# A nanobody against a cupin domain protein

## The starting interface

The starting design is a 115-residue nanobody modeled against a cupin domain-containing protein from Actinomycetes, or possibly one domain of it. All structures and changes in binding described here are computed, not measured in the lab.

Target sequence: MGDLFEESVNGSPAVNRFVDTIGFSFGVDARKSRLTPKSFDHLEVFLGVLEPYGSTGVEPYSHGDSEELLLVIDGEVEATVGDQTFHLSALDSLPYSSSKAHRVAESAGEQATVLWAIAPPSY

Starting nanobody: QVQLQESGGGLVQAGGSLRLSCAASGSDISDYETTWYRQAPGKQREWVATMYRDGYELYASSVEGRFTLSRDNAKNTVYLQMNSLKPEDTAVYYCNLKLLFDKYWGQGTQVTVSS

Co-folded model of the target and the binder:
Amino acid sequence: MGDLFEESVNGSPAVNRFVDTIGFSFGVDARKSRLTPKSFDHLEVFLGVLEPYGSTGVEPYSHGDSEELLLVIDGEVEATVGDQTFHLSALDSLPYSSSKAHRVAESAGEQATVLWAIAPPSY
Amino acid sequence: QVQLQESGGGLVQAGGSLRLSCAASGSDISDYETTWYRQAPGKQREWVATMYRDGYELYASSVEGRFTLSRDNAKNTVYLQMNSLKPEDTAVYYCNLKLLFDKYWGQGTQVTVSS
């Protein structure tokens, strides 16, 4: 348990129930949900759902200057970082700098679920 | 055991409409994402639309504006209303229920759109 002041300001820890997850459309045929509070200063984590051949967008993008990890939870994706392309399947991960242009797309024709961890937050 | 039954397919003229149903038994359909896929002969299976658990709907660009998802929790059924049908919509349509690693498929229902 954190100190009393931090709990009073930030509240107690609470479970994010997957059944209650609220997401946003992003990119092409994709949704993401924030798993970490916006008040976190050091860590930002998103859950992503990519429909078949869905992606973070038509074009690669960058954001801030953070260390980022892509983890595949289920399915298969193709990740582009700079001019390199990587294929990832379930439980594969790819670390990179968020300042490099990057893109993630579902690559096997079935829904994929991914996680992005970003430190520090850049969204 | 969770089972899915698709229905509502058939032969229709271009410009016509059909409503597909995906009826679930053995589980509450509102606990799952419901996805429609379609597959034409000799082609890869194509994603059509997903209704997420929070009710948000996402459509493939080829069907957006023409197809509409809806859900009737009392009948434990998700619907795909297909309007302004085109010959390229001809396919077997499959319903899929998913919650993370739990996945269930229906048998498919044929939709044929004549010109």

Numbering runs sequentially along each chain and follows no antibody scheme.

The nanobody's CDR2 gathers around target Arg31, with Tyr52 and Tyr56 against it and Asp54 forming a salt bridge. Its CDR3 reaches target Phe18, Asp74 and Gln111. Framework Trp47 lies on target Asp29, Glu51 and Pro52, while Glu33 in CDR1 sits near the like charge of target Glu51.

Each candidate is built from, and compared with, the best design so far.

## CDR2 and the edge of CDR3

The first candidate carries Arg53Gln in CDR2, and its predicted binding is unchanged. Arg53 rests on target Val19 and hydrogen bonds to its backbone, whereas glutamine only grazes target Phe18 and Val19. That hydrogen bond appears dispensable. The starting design stays.

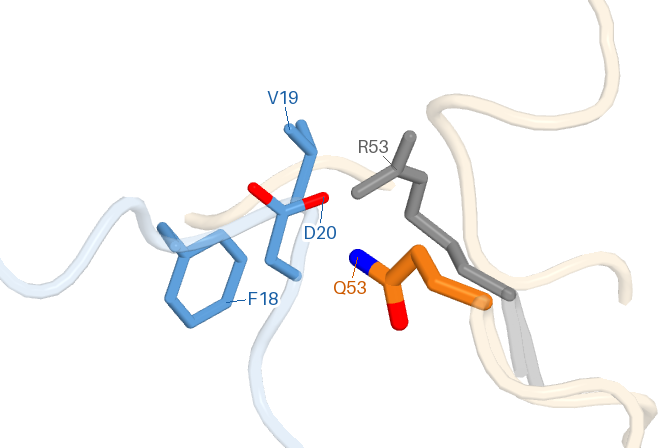
Arg53Gln beside target Phe18, Val19 and Asp20, with the old side chain gray, the new one orange and target residues blue. Dashes in these pictures mark polar contacts in a single prediction; the text counts only contacts that most of the models share.

Modeling suggests that with Arg53Lys, Tyr56Phe and, in CDR3, Leu100Ile, the nanobody retains its affinity. Lys53 still lies on target Val19. Phe56 lacks the hydroxyl to hydrogen bond with target Ser25 and leans on it instead, while Ile100 meets target Phe18 more closely than leucine does. These conservative replacements bring no net benefit and are set aside.

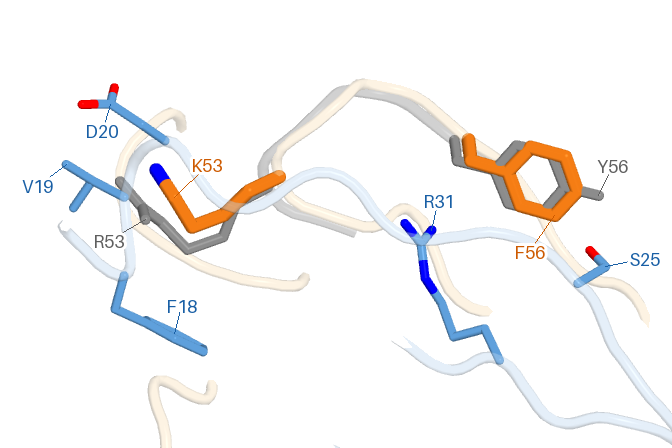
Arg53Lys and Tyr56Phe with target Val19, Ser25 and Arg31.

Judged against the best design so far, the Tyr56Phe and Leu100Pro candidate has a predicted hold that is neither firmer nor looser. Phe56 stays against target Arg31 without the Ser25 hydrogen bond, and Pro100 is as peripheral as the leucine. Again the tyrosine hydroxyl seems to matter little. Neither replacement is kept.

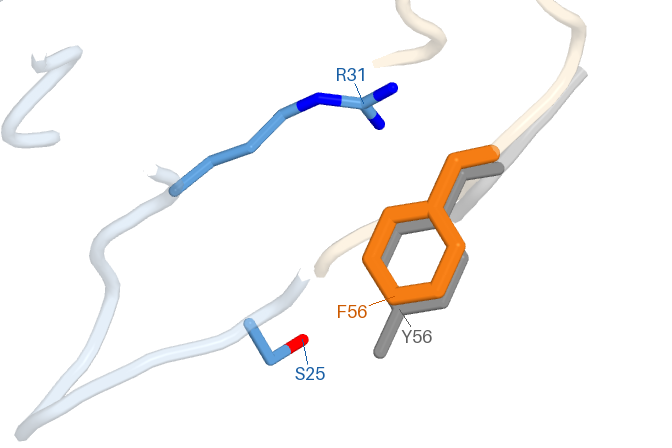
Tyr56Phe near target Ser25 and Arg31.

Should Leu58Met be adopted in CDR2, the target is expected to be held more tightly. Leucine touches target Asp29, and methionine adds target Arg31. Its longer, flexible chain plausibly reaches surface that branched leucine cannot. Met58 is carried forward.

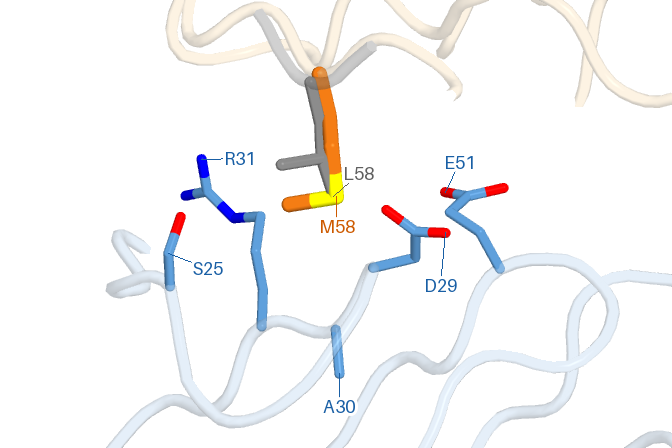
Leu58Met with target Asp29, Ala30 and Arg31.

Predicted binding after Arg53Ala, Leu100Lys and Lys103Ala is far weaker. Beforehand, Arg53 lies on target Phe18 and Val19, Leu100 has no stable partner, and Lys103 of CDR3 brushes target Asp74. The candidate cannot be placed reliably on the target, so contacts cannot identify the cause. It is dropped.

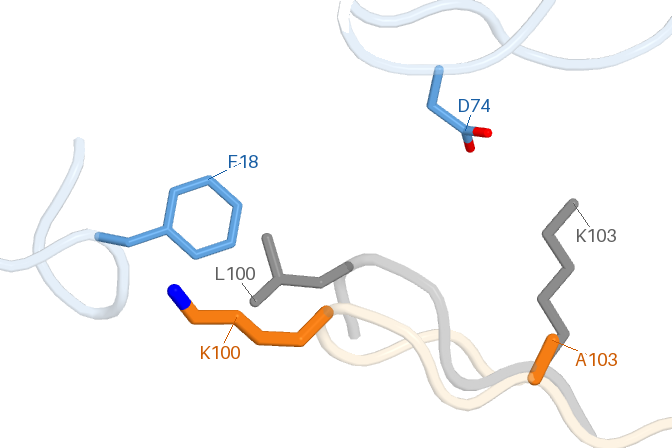
Leu100Lys and Lys103Ala near target Phe18 and Asp74, with the variant overlaid on the earlier pose.

Binding-wise, the Met58Phe and Leu100Trp candidate is predicted to be impaired. Phe58 leaves target Asp29 and Arg31 for Phe24, and position 100 still finds no lasting contact. Binder Glu33 and Thr50 also lose their hydrogen bonds to the target, though Tyr37 gains one. A rigid ring may fit position 58 poorly, but the tryptophan could share the blame. Met58 and Leu100 stay.

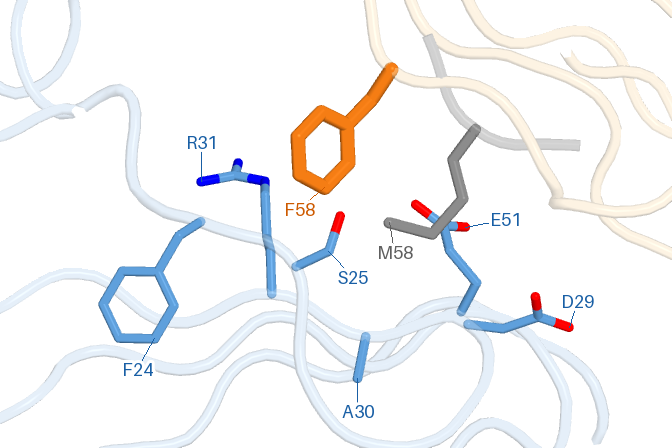
Met58Phe among target Phe24, Asp29 and Arg31.

## Positions 54 and 56 of CDR2

Modeling suggests that upon Asp54Lys and Tyr56Asp, the nanobody gains affinity. The pose shifts: position 54 gives up its salt bridge with target Arg31 to lie against Asp20, and position 56 moves from target Ser25 and Arg31 to Ile22. Binder Glu33 now pairs with Arg31, and framework Tyr37 hydrogen bonds to target Glu51 as Thr50 lets go. The gain may come from this rearrangement, which gives both Lys54 and Glu33 oppositely charged neighbors. Both replacements are carried forward.

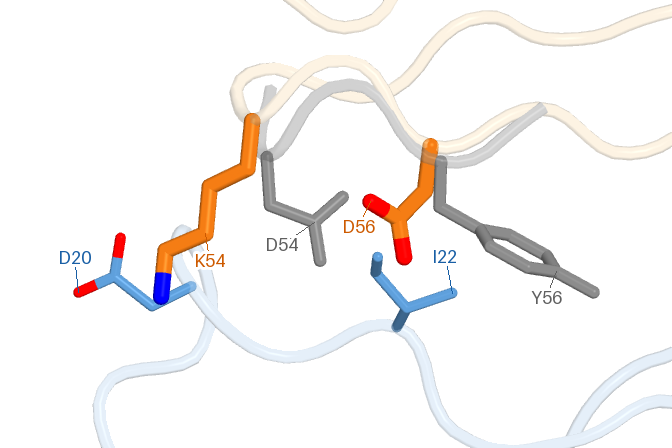
Asp54Lys and Tyr56Asp with target Asp20 and Ile22, the old binder overlaid on the new pose.

Relative to that design, the Lys54Asp candidate has a looser modeled hold. Asp54 abandons target Asp20 and recovers its salt bridge with Arg31. The pose shifts, and binder Glu33 and Tyr37 lose their new contacts. This single reversal shows that lysine matters alongside Asp56, probably by favoring the new seating. Lys54 stays.

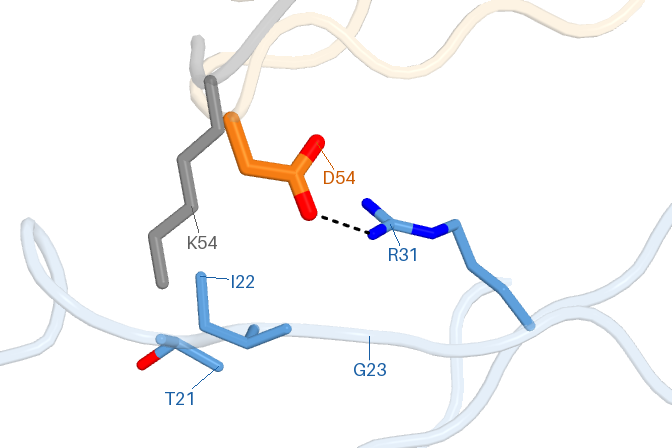
Lys54Asp near target Ile22, Gly23 and Arg31, the old binder overlaid on the new pose.

## The CDR3 loop and its neighbors

With Asp56Phe and, in CDR3, Phe101Thr, the target is expected to be held much more weakly. Phe56 touches target Ile22 just as aspartate does, while the small Thr101 loses the ring's contact with target Ile73 and Asp74. Either the lost bulk at 101 or the lost charge at 56 could be responsible. Neither replacement is kept.

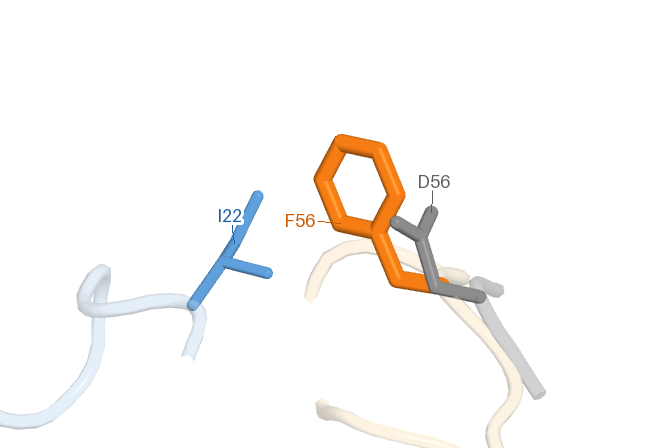
Asp56Phe beside target Ile22.

Computed binding after Lys103Trp is weaker. Lysine forms a salt bridge with target Asp74, whereas tryptophan rests on target Gln111. Added aromatic surface apparently cannot make up for a positive charge at this acidic edge, so Lys103 stays.

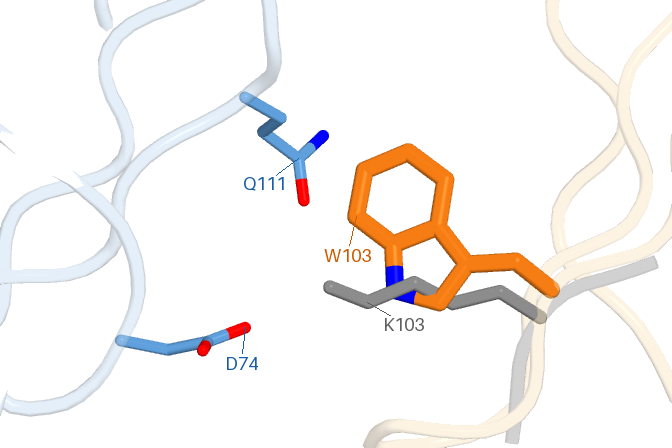
Lys103Trp with target Asp74 and Gln111.

The next candidate combines Thr34Val in CDR1, Glu57Pro in CDR2 and Asp102Ala in CDR3, and its predicted binding is impaired. None of these positions holds the target before or after, so direct contacts do not explain the loss. Binder Asp56 does slip off target Ile22, perhaps because the adjacent proline constrains the backbone. The candidate is set aside.

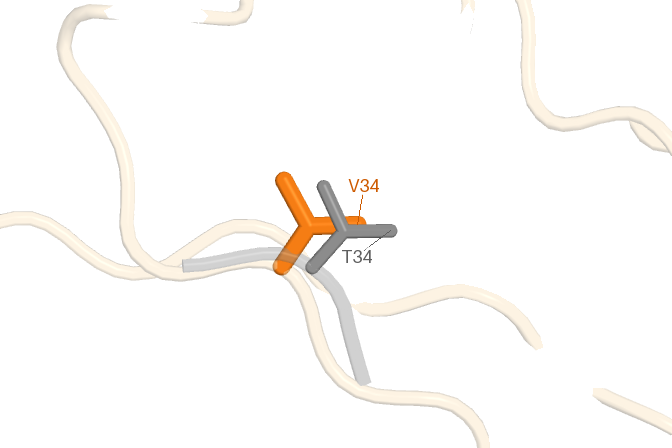
Thr34Val, with no target residue close enough to draw.

Modeling suggests that upon Lys54Asp and Leu100Trp, the nanobody loses much of its affinity. Asp54 again turns from target Asp20 to Arg31, and the shifted pose costs binder Glu33 its salt bridge and Tyr37 its hydrogen bond. Trp100 touches target Phe18, where leucine covers both Phe18 and Val19. The drop exceeds that of Lys54Asp alone, suggesting that tryptophan adds a penalty. Both are discarded.

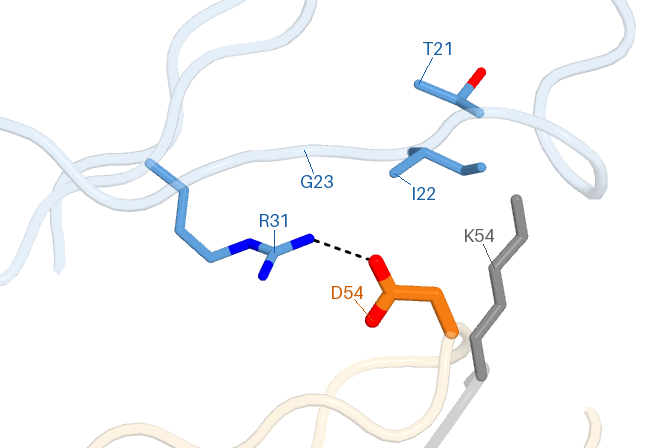
Lys54Asp with target Ile22, Gly23 and Arg31, the old binder overlaid on the new pose.

Against the best design so far, the Asp56Ser and Phe101Met candidate has a looser predicted hold. Ser56 only skims target Ile22, and Met101 only skims target Ile73 and no longer meets Asp74. Contact thins at both sites, and their effects cannot be separated. Neither is kept.

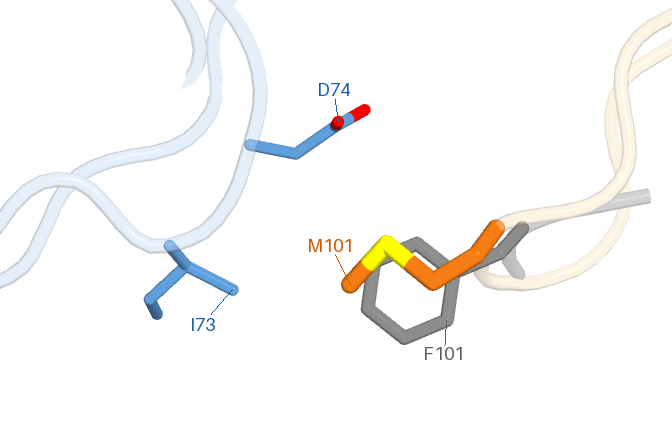
Phe101Met near target Ile73 and Asp74.

## The loops facing target Phe18, Arg31 and Asp74

Should Arg53Ile, Lys54Asp and Asp56Phe be adopted, the target is expected to be held more weakly. Ile53 lies on target Phe18 and Val19 but cannot keep the salt bridge that arginine makes with Asp20 in this design. Asp54 and Phe56 both turn to target Arg31, and the pose shifts, again parting binder Glu33 from that arginine. This resembles the other Lys54Asp candidates, so the isoleucine need not be at fault. None is carried forward.

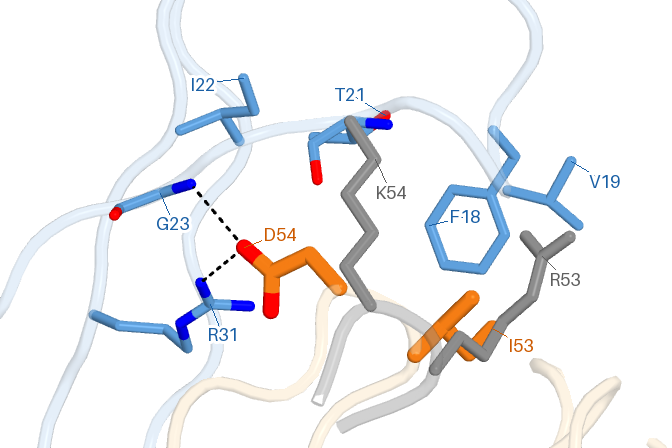
Lys54Asp and Arg53Ile with target Phe18, Val19 and Arg31, the old binder overlaid on the new pose.

Modeled binding after Glu33Tyr, Lys54Ser and, in CDR3, Lys98Tyr is weaker. Tyr33 trades the salt bridge with target Arg31 for backbone hydrogen bonds to target Phe18 and Thr21. Ser54 leaves target Asp20, and Tyr98 stays against target Gln111 but hydrogen bonds to Thr113 instead. The new neutral contacts seem a poor exchange for the charges removed, and the candidate is dropped.

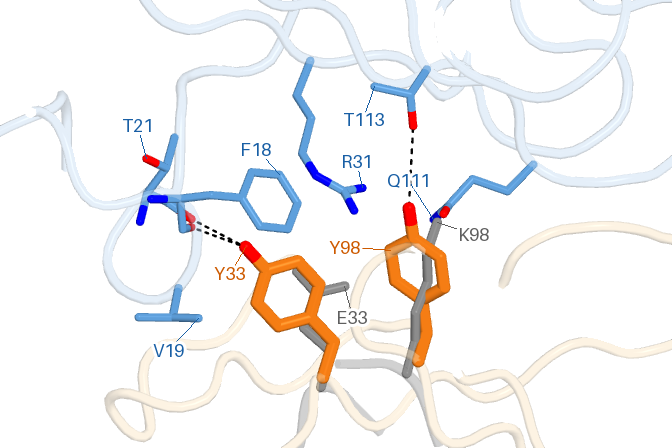
Lys98Tyr and Glu33Tyr with target Phe18, Thr21, Arg31, Gln111 and Thr113.

For Phe101Leu alone, predicted binding is unchanged. Leucine loses the contact with target Ile73 and Asp74, and binder Lys98 loses its hydrogen bond to target Gln111. Neither contact seems essential, so lost packing at 101 is unlikely to explain the earlier threonine and methionine candidates by itself. Phe101 stays for now.

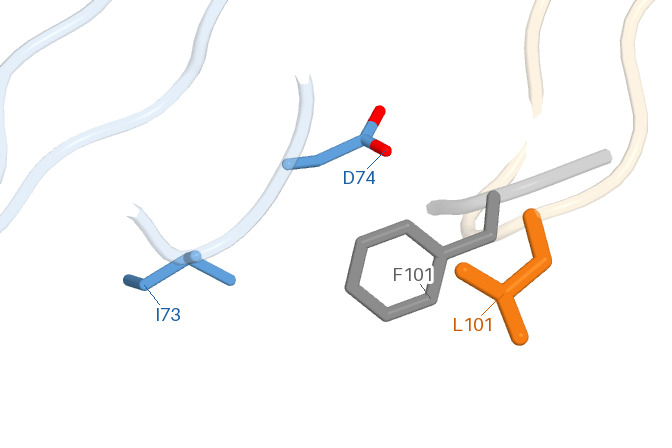
Phe101Leu beside target Ile73 and Asp74.

Modeling suggests that upon Arg53Ile, Leu99Phe and Phe101Tyr, the nanobody gains affinity. In CDR3, Phe99 spans target Phe18 and Val19, where leucine reaches only Val19. Ile53 gives up the salt bridge with target Asp20, Tyr101 only grazes target Ile73 and Asp74, and binder Lys103 switches from Asp74 to target Glu110. Broader hydrophobic cover by Phe99 is a plausible cause, though no candidate isolates it. All three are carried forward.

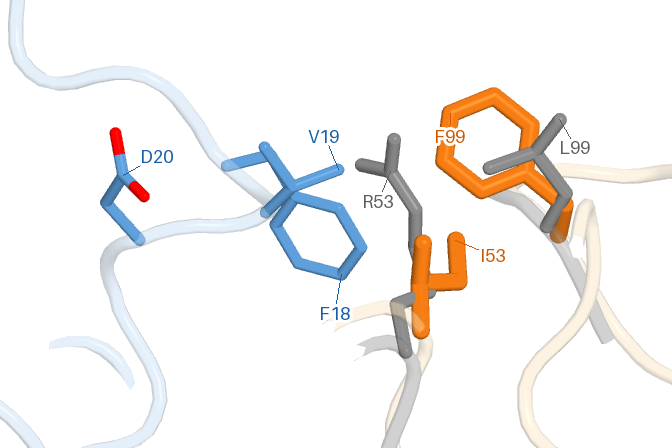
Leu99Phe and Arg53Ile with target Phe18, Val19 and Asp20.

Judged against this design, the Tyr52Glu, Lys98Arg and Leu100Pro candidate has a far looser predicted hold. Glu52 forms a salt bridge with target Arg31, and Arg98 forms one with target Asp74. However, the tyrosine ring no longer covers target Ile22 and Arg31, Pro100 leaves target Phe18, and Met58 leaves target Phe24. The new charge pairs apparently do not compensate for lost packing. Proline at 100 is tolerated in the starting design, but leucine has little contact to lose there. The candidate is discarded.

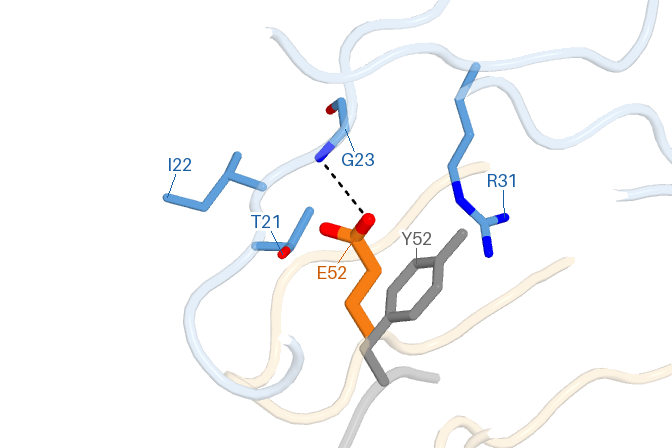
Tyr52Glu near target Ile22, Gly23 and Arg31.

With Glu33Asn and Lys54Asp, the target is expected to be held much more weakly. Beforehand, Glu33 only brushes target Phe18 and Arg31, while Lys54 lies on target Val19 and forms a salt bridge with Asp20. No reliable pose emerges for the candidate. Placing an acid near Asp20 may contribute, though the asparagine's share is unknown. Neither is kept.

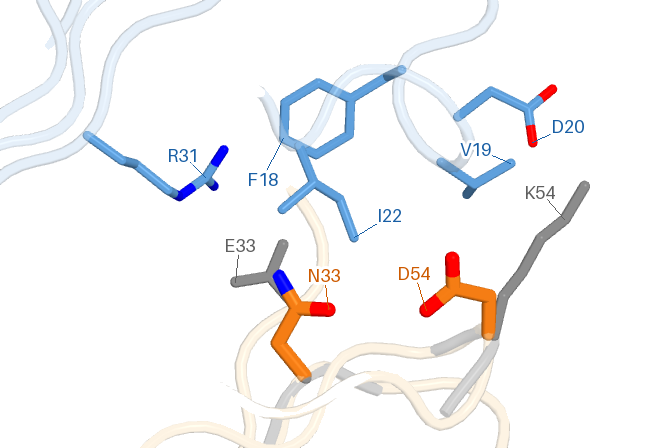
Lys54Asp and Glu33Asn near target Val19, Asp20 and Arg31, with the variant overlaid on the earlier pose.

## The whole interface

The best design overall carries Arg53Ile, Asp54Lys, Tyr56Asp, Leu58Met, Leu99Phe and Phe101Tyr. Its interface is modeled with confidence, and it is predicted to bind far better than the starting design.

Final nanobody: QVQLQESGGGLVQAGGSLRLSCAASGSDISDYETTWYRQAPGKQREWVATMYIKGDEMYASSVEGRFTLSRDNAKNTVYLQMNSLKPEDTAVYYCNLKFLYDKYWGQGTQVTVSS

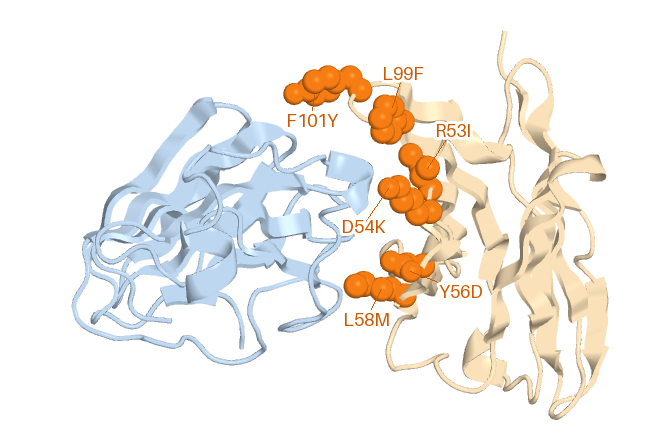
The final complex, target pale blue and binder pale orange, with side chains that differ from the start as orange spheres.

The predictions favor hydrophobic cover for the target's helical Phe18 and Val19, here from binder Phe99 and Leu100, and a lysine at 54 beside target Asp20. Around target Ile22, Phe24 and Arg31, they favor the ring of binder Tyr52, the flexible Met58, and Asp56 alongside Lys54. Binder Lys103 supplies a positive charge for target Asp74 or Glu110, and Lys98 hydrogen bonds to target Gln111. Framework Tyr37, Gln44, Arg45 and Trp47, none of them varied, cover target Asp29 and the loop from Glu51 to Tyr53. Positions 53 and 101 tolerate some variation.

The predictions disfavor returning to aspartate at 54, despite its salt bridge with target Arg31, and placing tryptophan at 103. With less certainty, because these come in combinations, they also disfavor tryptophan at 100, phenylalanine at 58, and giving up the ring at 52 for a charge.